# Fitting a nanobody to the mixed surface of a cupin

How does one loop cover greasy side chains while accommodating the polar groups between them? That is the problem posed by this cupin domain-containing protein from Eubacteriales, where leucines, a valine and a methionine sit among histidines, a lysine and an aspartate. The starting nanobody meets them with a tryptophan-rich CDR3.

The target sequence: MNNVPFTLSQVRPIRDAMTVSRPSGLGYGVPVTWFSLGAGTSITPEYYDCTTLYLGGEGNGKFLLGVDGQEVSVKPGEVLYVPPKTLCGTKTDSGMIYTEIILKKENFTMNNIIKAGQPTELKNLISYEEGSIANLDIAHADNMKFVLMAFDEGTGLTPHRAPGNAILTALEGKAIIGYEGKDYELNAGESFRFDKNGLHSVTAQGKFKMSLLLVIE

The starting nanobody: QVQLQESGGGLVQPGGSLRLSCAASGRTFSDYAMGWFRQAPGKGREFVASISSSGSSTDYTDSVKGRFTISRDNAKNTMYLQMNNLKPEDTATYYCARGGYWSPWWWPELYSHWGQGTQVTVSS

Predicted structure:
């Protein structure tokens, strides 16, 4: 995956009658996998001994939770928190894309604003603060951070190098992403990969909201 | 409005130790993550260490891991940086900073309040 703006549909397009997954490659300790399900396909419910998070992508489909198979929809920009040992499957009539994040570390902290089994729209959890960048943790552990940021107009993160790999996803508005000497426009619904130690910056163009998933190996 | 004041800087030989303190005014110190940054002449501000509001989570830049320890005493509204085995490249002005609610970060733009700085010079 190159360091340019992307959408999940570009890297994991929905294909007829196929179920496909691809590791994001962010880091061993926090497996992040992109799933693409073709129309009329499903993934049999399974569970993990650890917490999982699901990020909704393009398409339409249902997550099937627990022994009763409770159906929930997870839309683009939403997160679904699934506790350990909870059966979770997926199905779609028309095709769907989603991200699976496995929190293997037992001592992670999950923000209680995210309720188990309840899809939650990430951009609505954080508000802009005048003249500054607001931030809100969704989950963190020694080896990962999942955070929201809201940039007021005129704000930005100046160039830095981070100790891990990250995926930044634009939730609202747009920004200019600087990466290793080049600038890229990032619009809502698009993502950008920061490699460990890559020089990156984020400059809001108007008001801008994003999520950041950082994995430290 | 919170005010931050660093102390404990000075001149030390390579291999020596210093302990920096950051005294914070105000009633909400324990609600906020805190960090230490440093700046050498002619360079940008560099992340050194950060600590969560409760003190339960810490992070360090690679060049200081194993040598520096960040801590906080919320009853005294004070954050500390214990610096052991100091090296010439640690020479800088050290700033304490107050971050956002809960988790610390390495980006200085996520820190809303800054101290005036204390000089640390490591020289033989």
């Amino acid at each position: 995956m190159n360091n340019v703006p992307f959408t999940l549909s570009q890297v994991r397009p929905i294909r007829d009658a196929m179920t496909v997954s691809r590791p994001s490659g962010l880091g061993y300790g926090v497996p992040v996998t992109w799933f693409s399900l073709g129309a009329g396909t499903s993934i049999t419910p399974e569970y993990y001994d650890c917490t999982t998070l699901y990020l909704g992508g393009e398409g339409n489909g249902k997550f099937l939770l627990g022994v009763d198979g409770q159906e929930v929809s997870v839309k683009p920009g939403e997160v679904l928190y699934v506790p350990p040992k909870t059966l979770c499957g997926t199905k779609t009539d028309s095709g769907m894309i989603y991200t699976e994040i496995i929190l293997k570390k037992e001592n992670f902290t999950m923000n209680n604003i995210i309720k188990a089994g309840q899809p939650t729209e990430l951009k609505n959890l954080i508000s802009y603060e005048e003249g500054s960048i607001a931030n809100l943790d969704i989950a963190h552990a020694d080896n990962m951070k999942f955070v929201l940021m809201a940039f007021d107009e005129g704000t930005g993160l100046t160039p830095h190098r981070a100790p891990g790999n990250a995926i930044l996803t634009a939730l609202e508005g747009k920004a200019i992403i600087g990466y290793e000497g080049k600038d890229y426009e990032l619009n809502a619904g698009e993502s950008f990969r920061f490699d460990k130690n890559g020089l990156h910056s984020v400059t809001a163009q108007g008001k801008f909201k994003m999520s950041l998933l950082l994995v430290i190996e | 409005q919170v005010q931050l004041q660093e102390s404990g800087g000075g001149l030390v030989q390579p291999g020596g130790s210093l302990r920096l303190s950051c005294a914070a005014s105000g009633r909400t110190f324990s609600d906020y993550a805190m960090g230490w940054f440093r700046q050498a002449p002619g360079k940008g501000r560099e992340f050194v260490a950060s600590i969560s509001s409760s003190g339960s989570s810490t992070d360090y830049t690679d060049s200081v891991k194993g040598r520096f320890t960040i801590s906080r005493d919320n009853a005294k509204n004070t954050m500390y940086l214990q610096m052991n085995n100091l090296k010439p490249e640690d020479t800088a002005t050290y700033y304490c900073a107050r971050g956002g609610y809960w988790s610390p970060w390495w980006w200085p733009e996520l820190y809303s309040h800054w101290g005036q700085g204390t000089q640390v010079t490591v020289s033989s």

Residues are numbered sequentially along each chain, without an antibody numbering scheme. Every structure and outcome here is computed, and nothing has been measured. Edited residues always belong to the binder, and lie in CDR3 except for position 57 in CDR2.

## 1. What does W105G do?

W105 rests against the target's K145, V147, M149 and L212. Removing its side chain leaves predicted binding about the same. G105 makes no lasting contact, but the pose shifts and the binder's Y101 and W102 form backbone hydrogen bonds to the target's N135, which may compensate. The starting design stays.

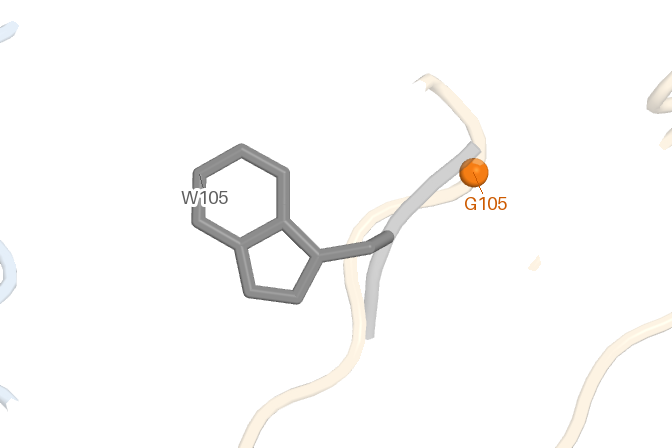
W105G with the old binder overlaid on the new pose and no target residue near enough to draw; in close-ups, old side chains are gray, new ones orange and target residues blue. These views use one predicted model apiece and draw its polar contacts as dashes; the text goes by what most predictions agree on, which may be fewer bonds.

## 2. How does S103P fare?

S103 hydrogen-bonds to the target's D137. With proline there, expected affinity is essentially unchanged, and the edit is dropped. P103 only grazes the target's N135 and K145, while the binder's W106 gains a hydrogen bond to the target's H200, perhaps offsetting the lost serine bond.

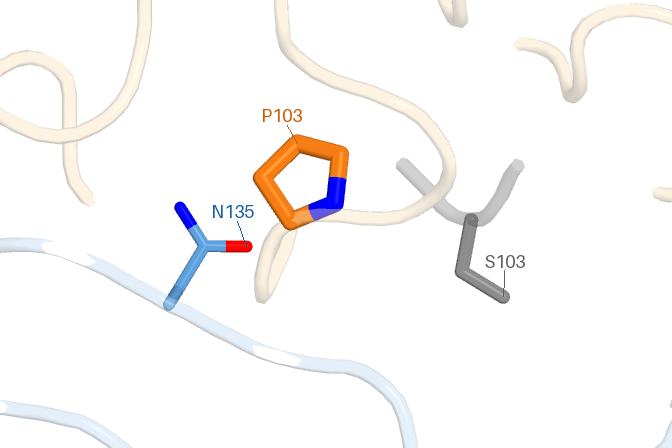
S103P near the target's N135, with the old binder overlaid on the new pose.

## 3. What comes of W102Y?

W102 lies against the target's T109, N111, D137 and H140. The tyrosine version is a better predicted binder and becomes the best design so far. Y102 keeps just the D137 and H140 contacts. A smaller ring may suit this polar patch, though the contacts alone do not explain the gain.

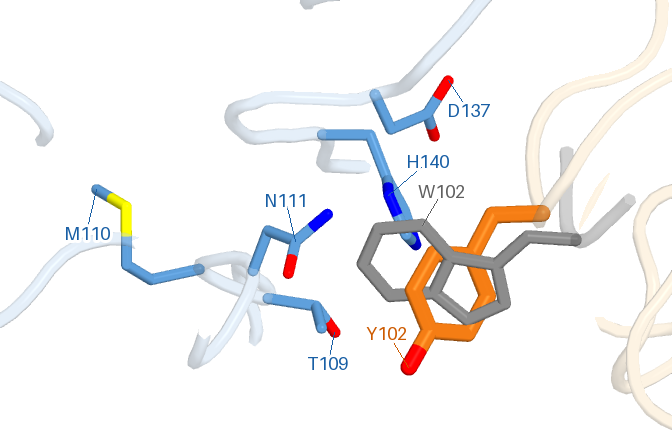
W102Y beside the target's T109, N111, D137 and H140.

## 4. How do S57Y, W105F and W106F combine?

S57 has no consistent partner. W105 covers the target's K145, V147, M149 and L212, while W106 hydrogen-bonds to its H160 and touches A162 and P163. Together the edits are predicted to weaken binding, and are discarded. The model cannot place this binder reliably, so neither contacts nor a culprit can be identified.

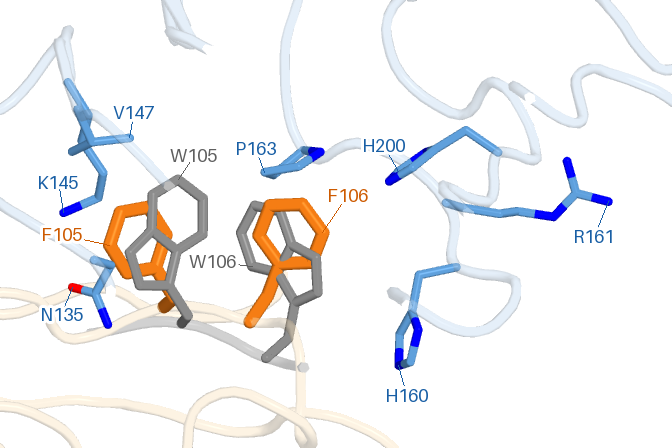
W105F and W106F with the target's K145, V147, H160 and P163.

## 5. What about S57Y, W105F and W107Y?

S57 and W105 start as before. W107 touches the target's L157, H160 and H200 and hydrogen-bonds to its T158 backbone. Predicted binding holds roughly level, so W102Y alone remains the best design so far.

Y57 hydrogen-bonds to the target's A141 backbone and K145, and Y107 to its H200. However, F105 retains only K145, and the binder's S103 loses its bond to the target's D137. Gains and losses may cancel.

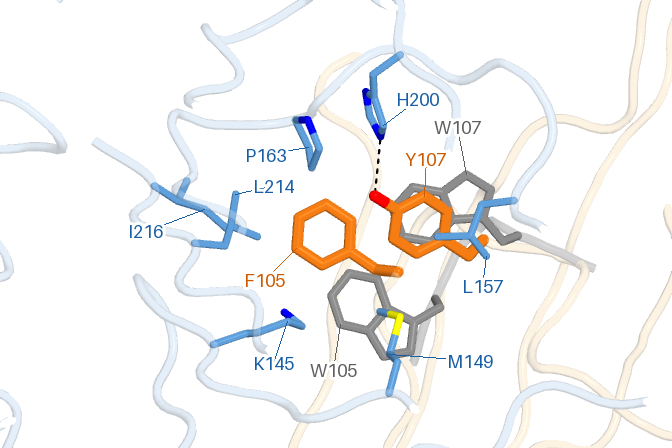
W105F and W107Y among the target's K145, M149, L157 and H200.

## 6. What follows from S103L, W106E and L110R?

S103 bonds to the target's D137, W106 sits against its H160, A162 and P163, and L110 meets its I133, M149 and L157. This design is a far poorer predicted binder and is set aside. No dependable pose emerges. Putting charges against largely nonpolar surfaces is plausibly costly, but the three edits cannot be separated.

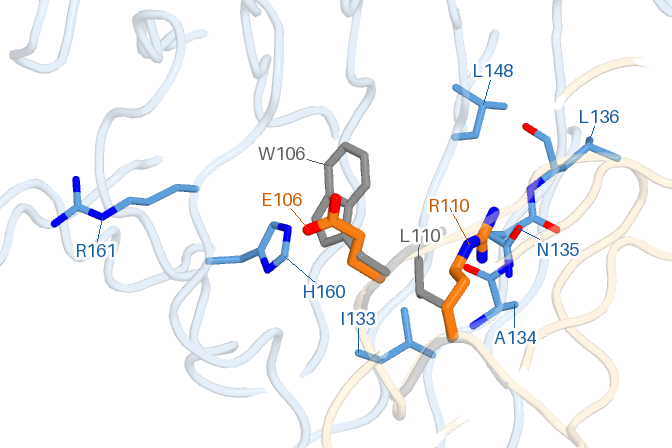
W106E and L110R overlaid on the earlier design's pose, near the target's I133, N135 and H160.

## 7. Does Y101R make a difference?

Y101 only brushes the target's N111, N135, L136 and D137. Arginine brings no clear predicted change and is not kept. R101 finds no stable partner, suggesting that this side chain matters little in this pose. Elsewhere, the binder's D59 gains a salt bridge to the target's K145, while several CDR3 hydrogen bonds disappear.

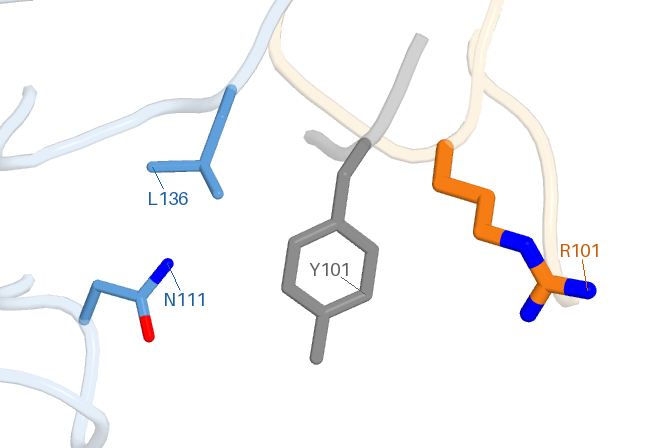
Y101R near the target's N111 and L136.

## 8. Where do Y101M, P104I and W107F lead?

Y101 is at the fringe, and the P104 backbone bonds to the target's K145. W107 contacts the target's L157, H160, H200 and T158 backbone. The trio is expected to reduce affinity and is not carried forward.

M101 reaches the target's N135 and L136, and I104 preserves the backbone bond. F107 keeps only H160, which the binder's W106 loses. Thinner coverage around the histidines may be responsible, though no edit is isolated.

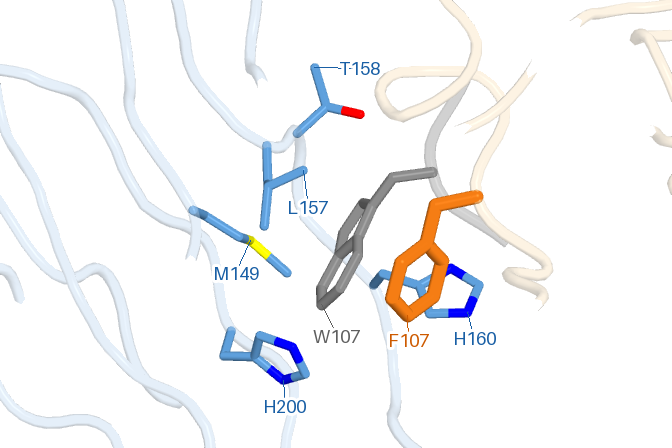
W107F with the target's L157, T158, H160 and H200.

## 9. What does W106F do alone?

W106 hydrogen-bonds to the target's H160 and leans on A162 and P163. Phenylalanine is predicted to boost binding, and joins W102Y in the best design so far.

F106 cannot make the hydrogen bond, but still touches those residues and adds the target's L214. The pose shifts, pairing the binder's D62 with the target's K196 and Y102 with the target's N111. A compact nonpolar ring may let the loop settle more favorably.

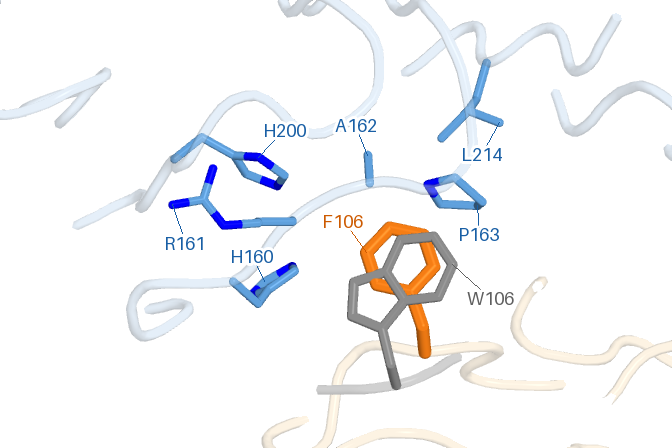
W106F against the target's H160, A162, P163 and L214.

## 10. How do S57N, P104D and L110A fare?

S57 skims the target's H140 and P104 its N135, while L110 nestles against its I133, N135 and M149. The result is a large predicted loss, with no trustworthy pose, and the edits are dropped. Alanine gives up hydrophobic surface, and aspartate replaces a rigid proline with a charge. Either could contribute, as could S57N.

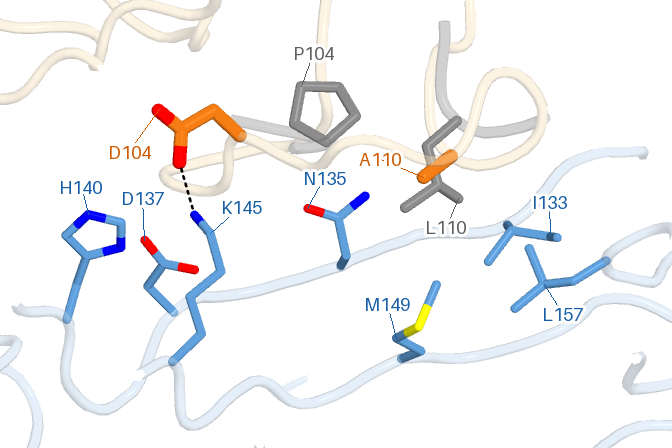
P104D and L110A near the target's I133, N135 and M149.

## 11. What does W105F do alone?

In the current pose, W105 touches the target's K145, L214 and I216. The edit is predicted to diminish binding and is not kept. F105 moves onto the target's V147, M149 and L212 while retaining K145. The cost may lie with its binder neighbors: Y102 and S103 lose hydrogen bonds, and F106 leaves the target's L214.

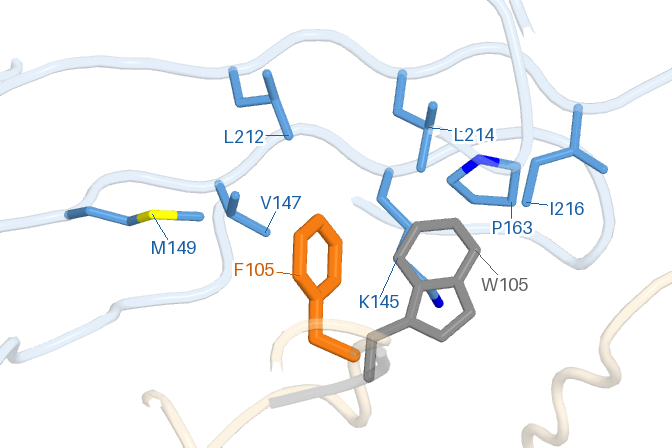
W105F among the target's K145, V147, M149, L212, L214 and I216.

## 12. How do S57Y, Y101R and W105F combine?

S57 grazes the target's H140, Y101 has no regular contact, and W105 lies on the target's K145, L214 and I216. This combination is predicted to strengthen binding greatly, and all three edits enter the best design so far.

Y57 covers the target's D137 and H140 and hydrogen-bonds to K145. R101 meets the target's E129, bonding through its own backbone, and F105 spans the target's N135, K145, V147 and M149. The binder's Y102 relocates to the target's I126, S127 and E129.

That rearrangement may explain the gain, but no single edit earns the credit. Design 4 has this same sequence except for Y101 and is a predicted loss, so R101 appears to matter in this company despite doing little in design 7.

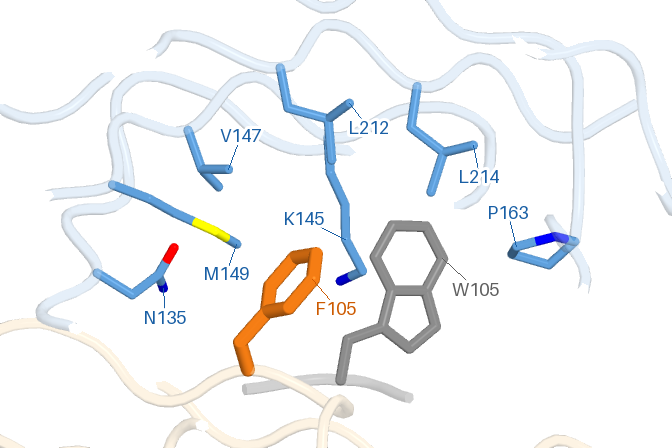
W105F with the target's N135, K145, V147 and M149.

## 13. What comes of Y102N?

Y102 now sits among the target's I126, E129, A134 and L136, hydrogen-bonded to the S127 backbone. Asparagine is expected to reduce affinity sharply, so tyrosine stays. N102 holds no contact, and the binder's R101 loses its bond to the target's E129. A short amide probably cannot replace the ring's reach and surface.

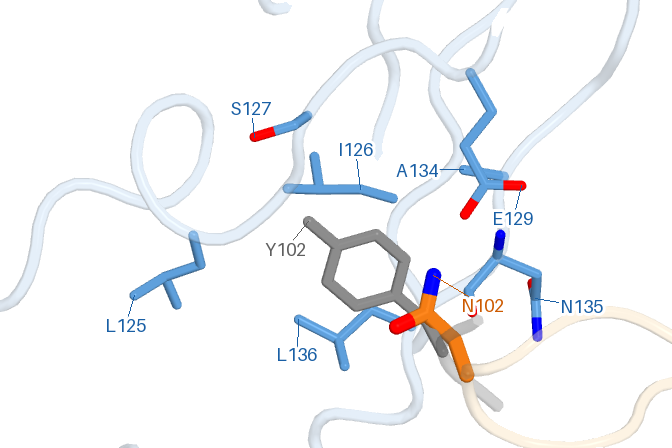
Y102N beside the target's I126, S127, E129, A134 and L136.

## 14. What does W107Y do alone?

W107 contacts the target's M149, L157, H160 and L212. Tyrosine yields a predicted gain and is kept. Y107 trades L212 for the target's H200, forming a hydrogen bond, and the binder's E109 adds contact with the target's T158.

A ring with a polar tip seems suited to this mixed pocket. Context evidently matters, since the same bond appears in design 5 without a net gain.

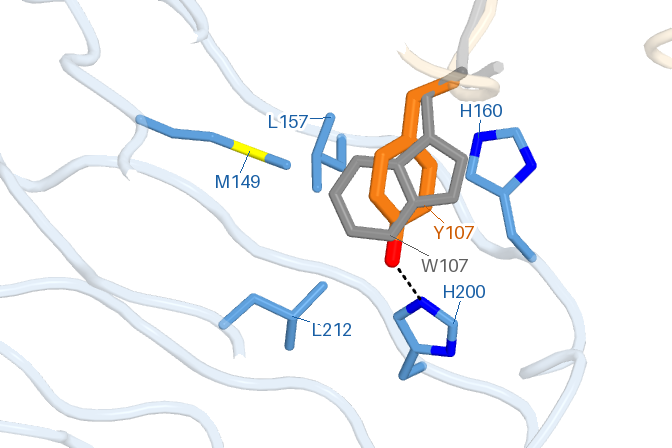
W107Y with the target's M149, L157, H160, H200 and L212.

## What this target wants

Design 14 is the overall best, a far better predicted binder than the start. It carries S57Y, Y101R, W102Y, W105F, W106F and W107Y.

The final sequence: QVQLQESGGGLVQPGGSLRLSCAASGRTFSDYAMGWFRQAPGKGREFVASISSSGSYTDYTDSVKGRFTISRDNAKNTMYLQMNNLKPEDTATYYCARGGRYSPFFYPELYSHWGQGTQVTVSS

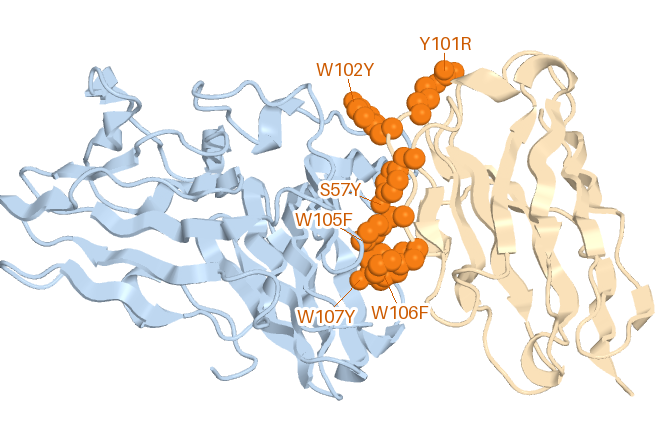
The final complex, with the target pale blue, the binder pale orange and changed side chains as orange spheres.

The predictions favor single aromatic rings along CDR3. Tyrosine suits binder positions 102 and 107, where it can cover nonpolar surface and hydrogen-bond to the target's S127 backbone and H200, respectively. Phenylalanine suits 106, against the target's P163 and L214. F105, over the target's V147, M149 and L212, is favored only alongside Y57 and R101.

Polar anchors complete the modelled interface: the binder's D59 pairs with the target's K145, S103 bonds to its N135 and D137, and E109 to its T158 and H160.

The predictions argue against a short polar residue at binder position 102. Less certainly, because these edits come in groups, they discourage charges at 104, 106 and 110, alanine in place of L110, and phenylalanine at 107.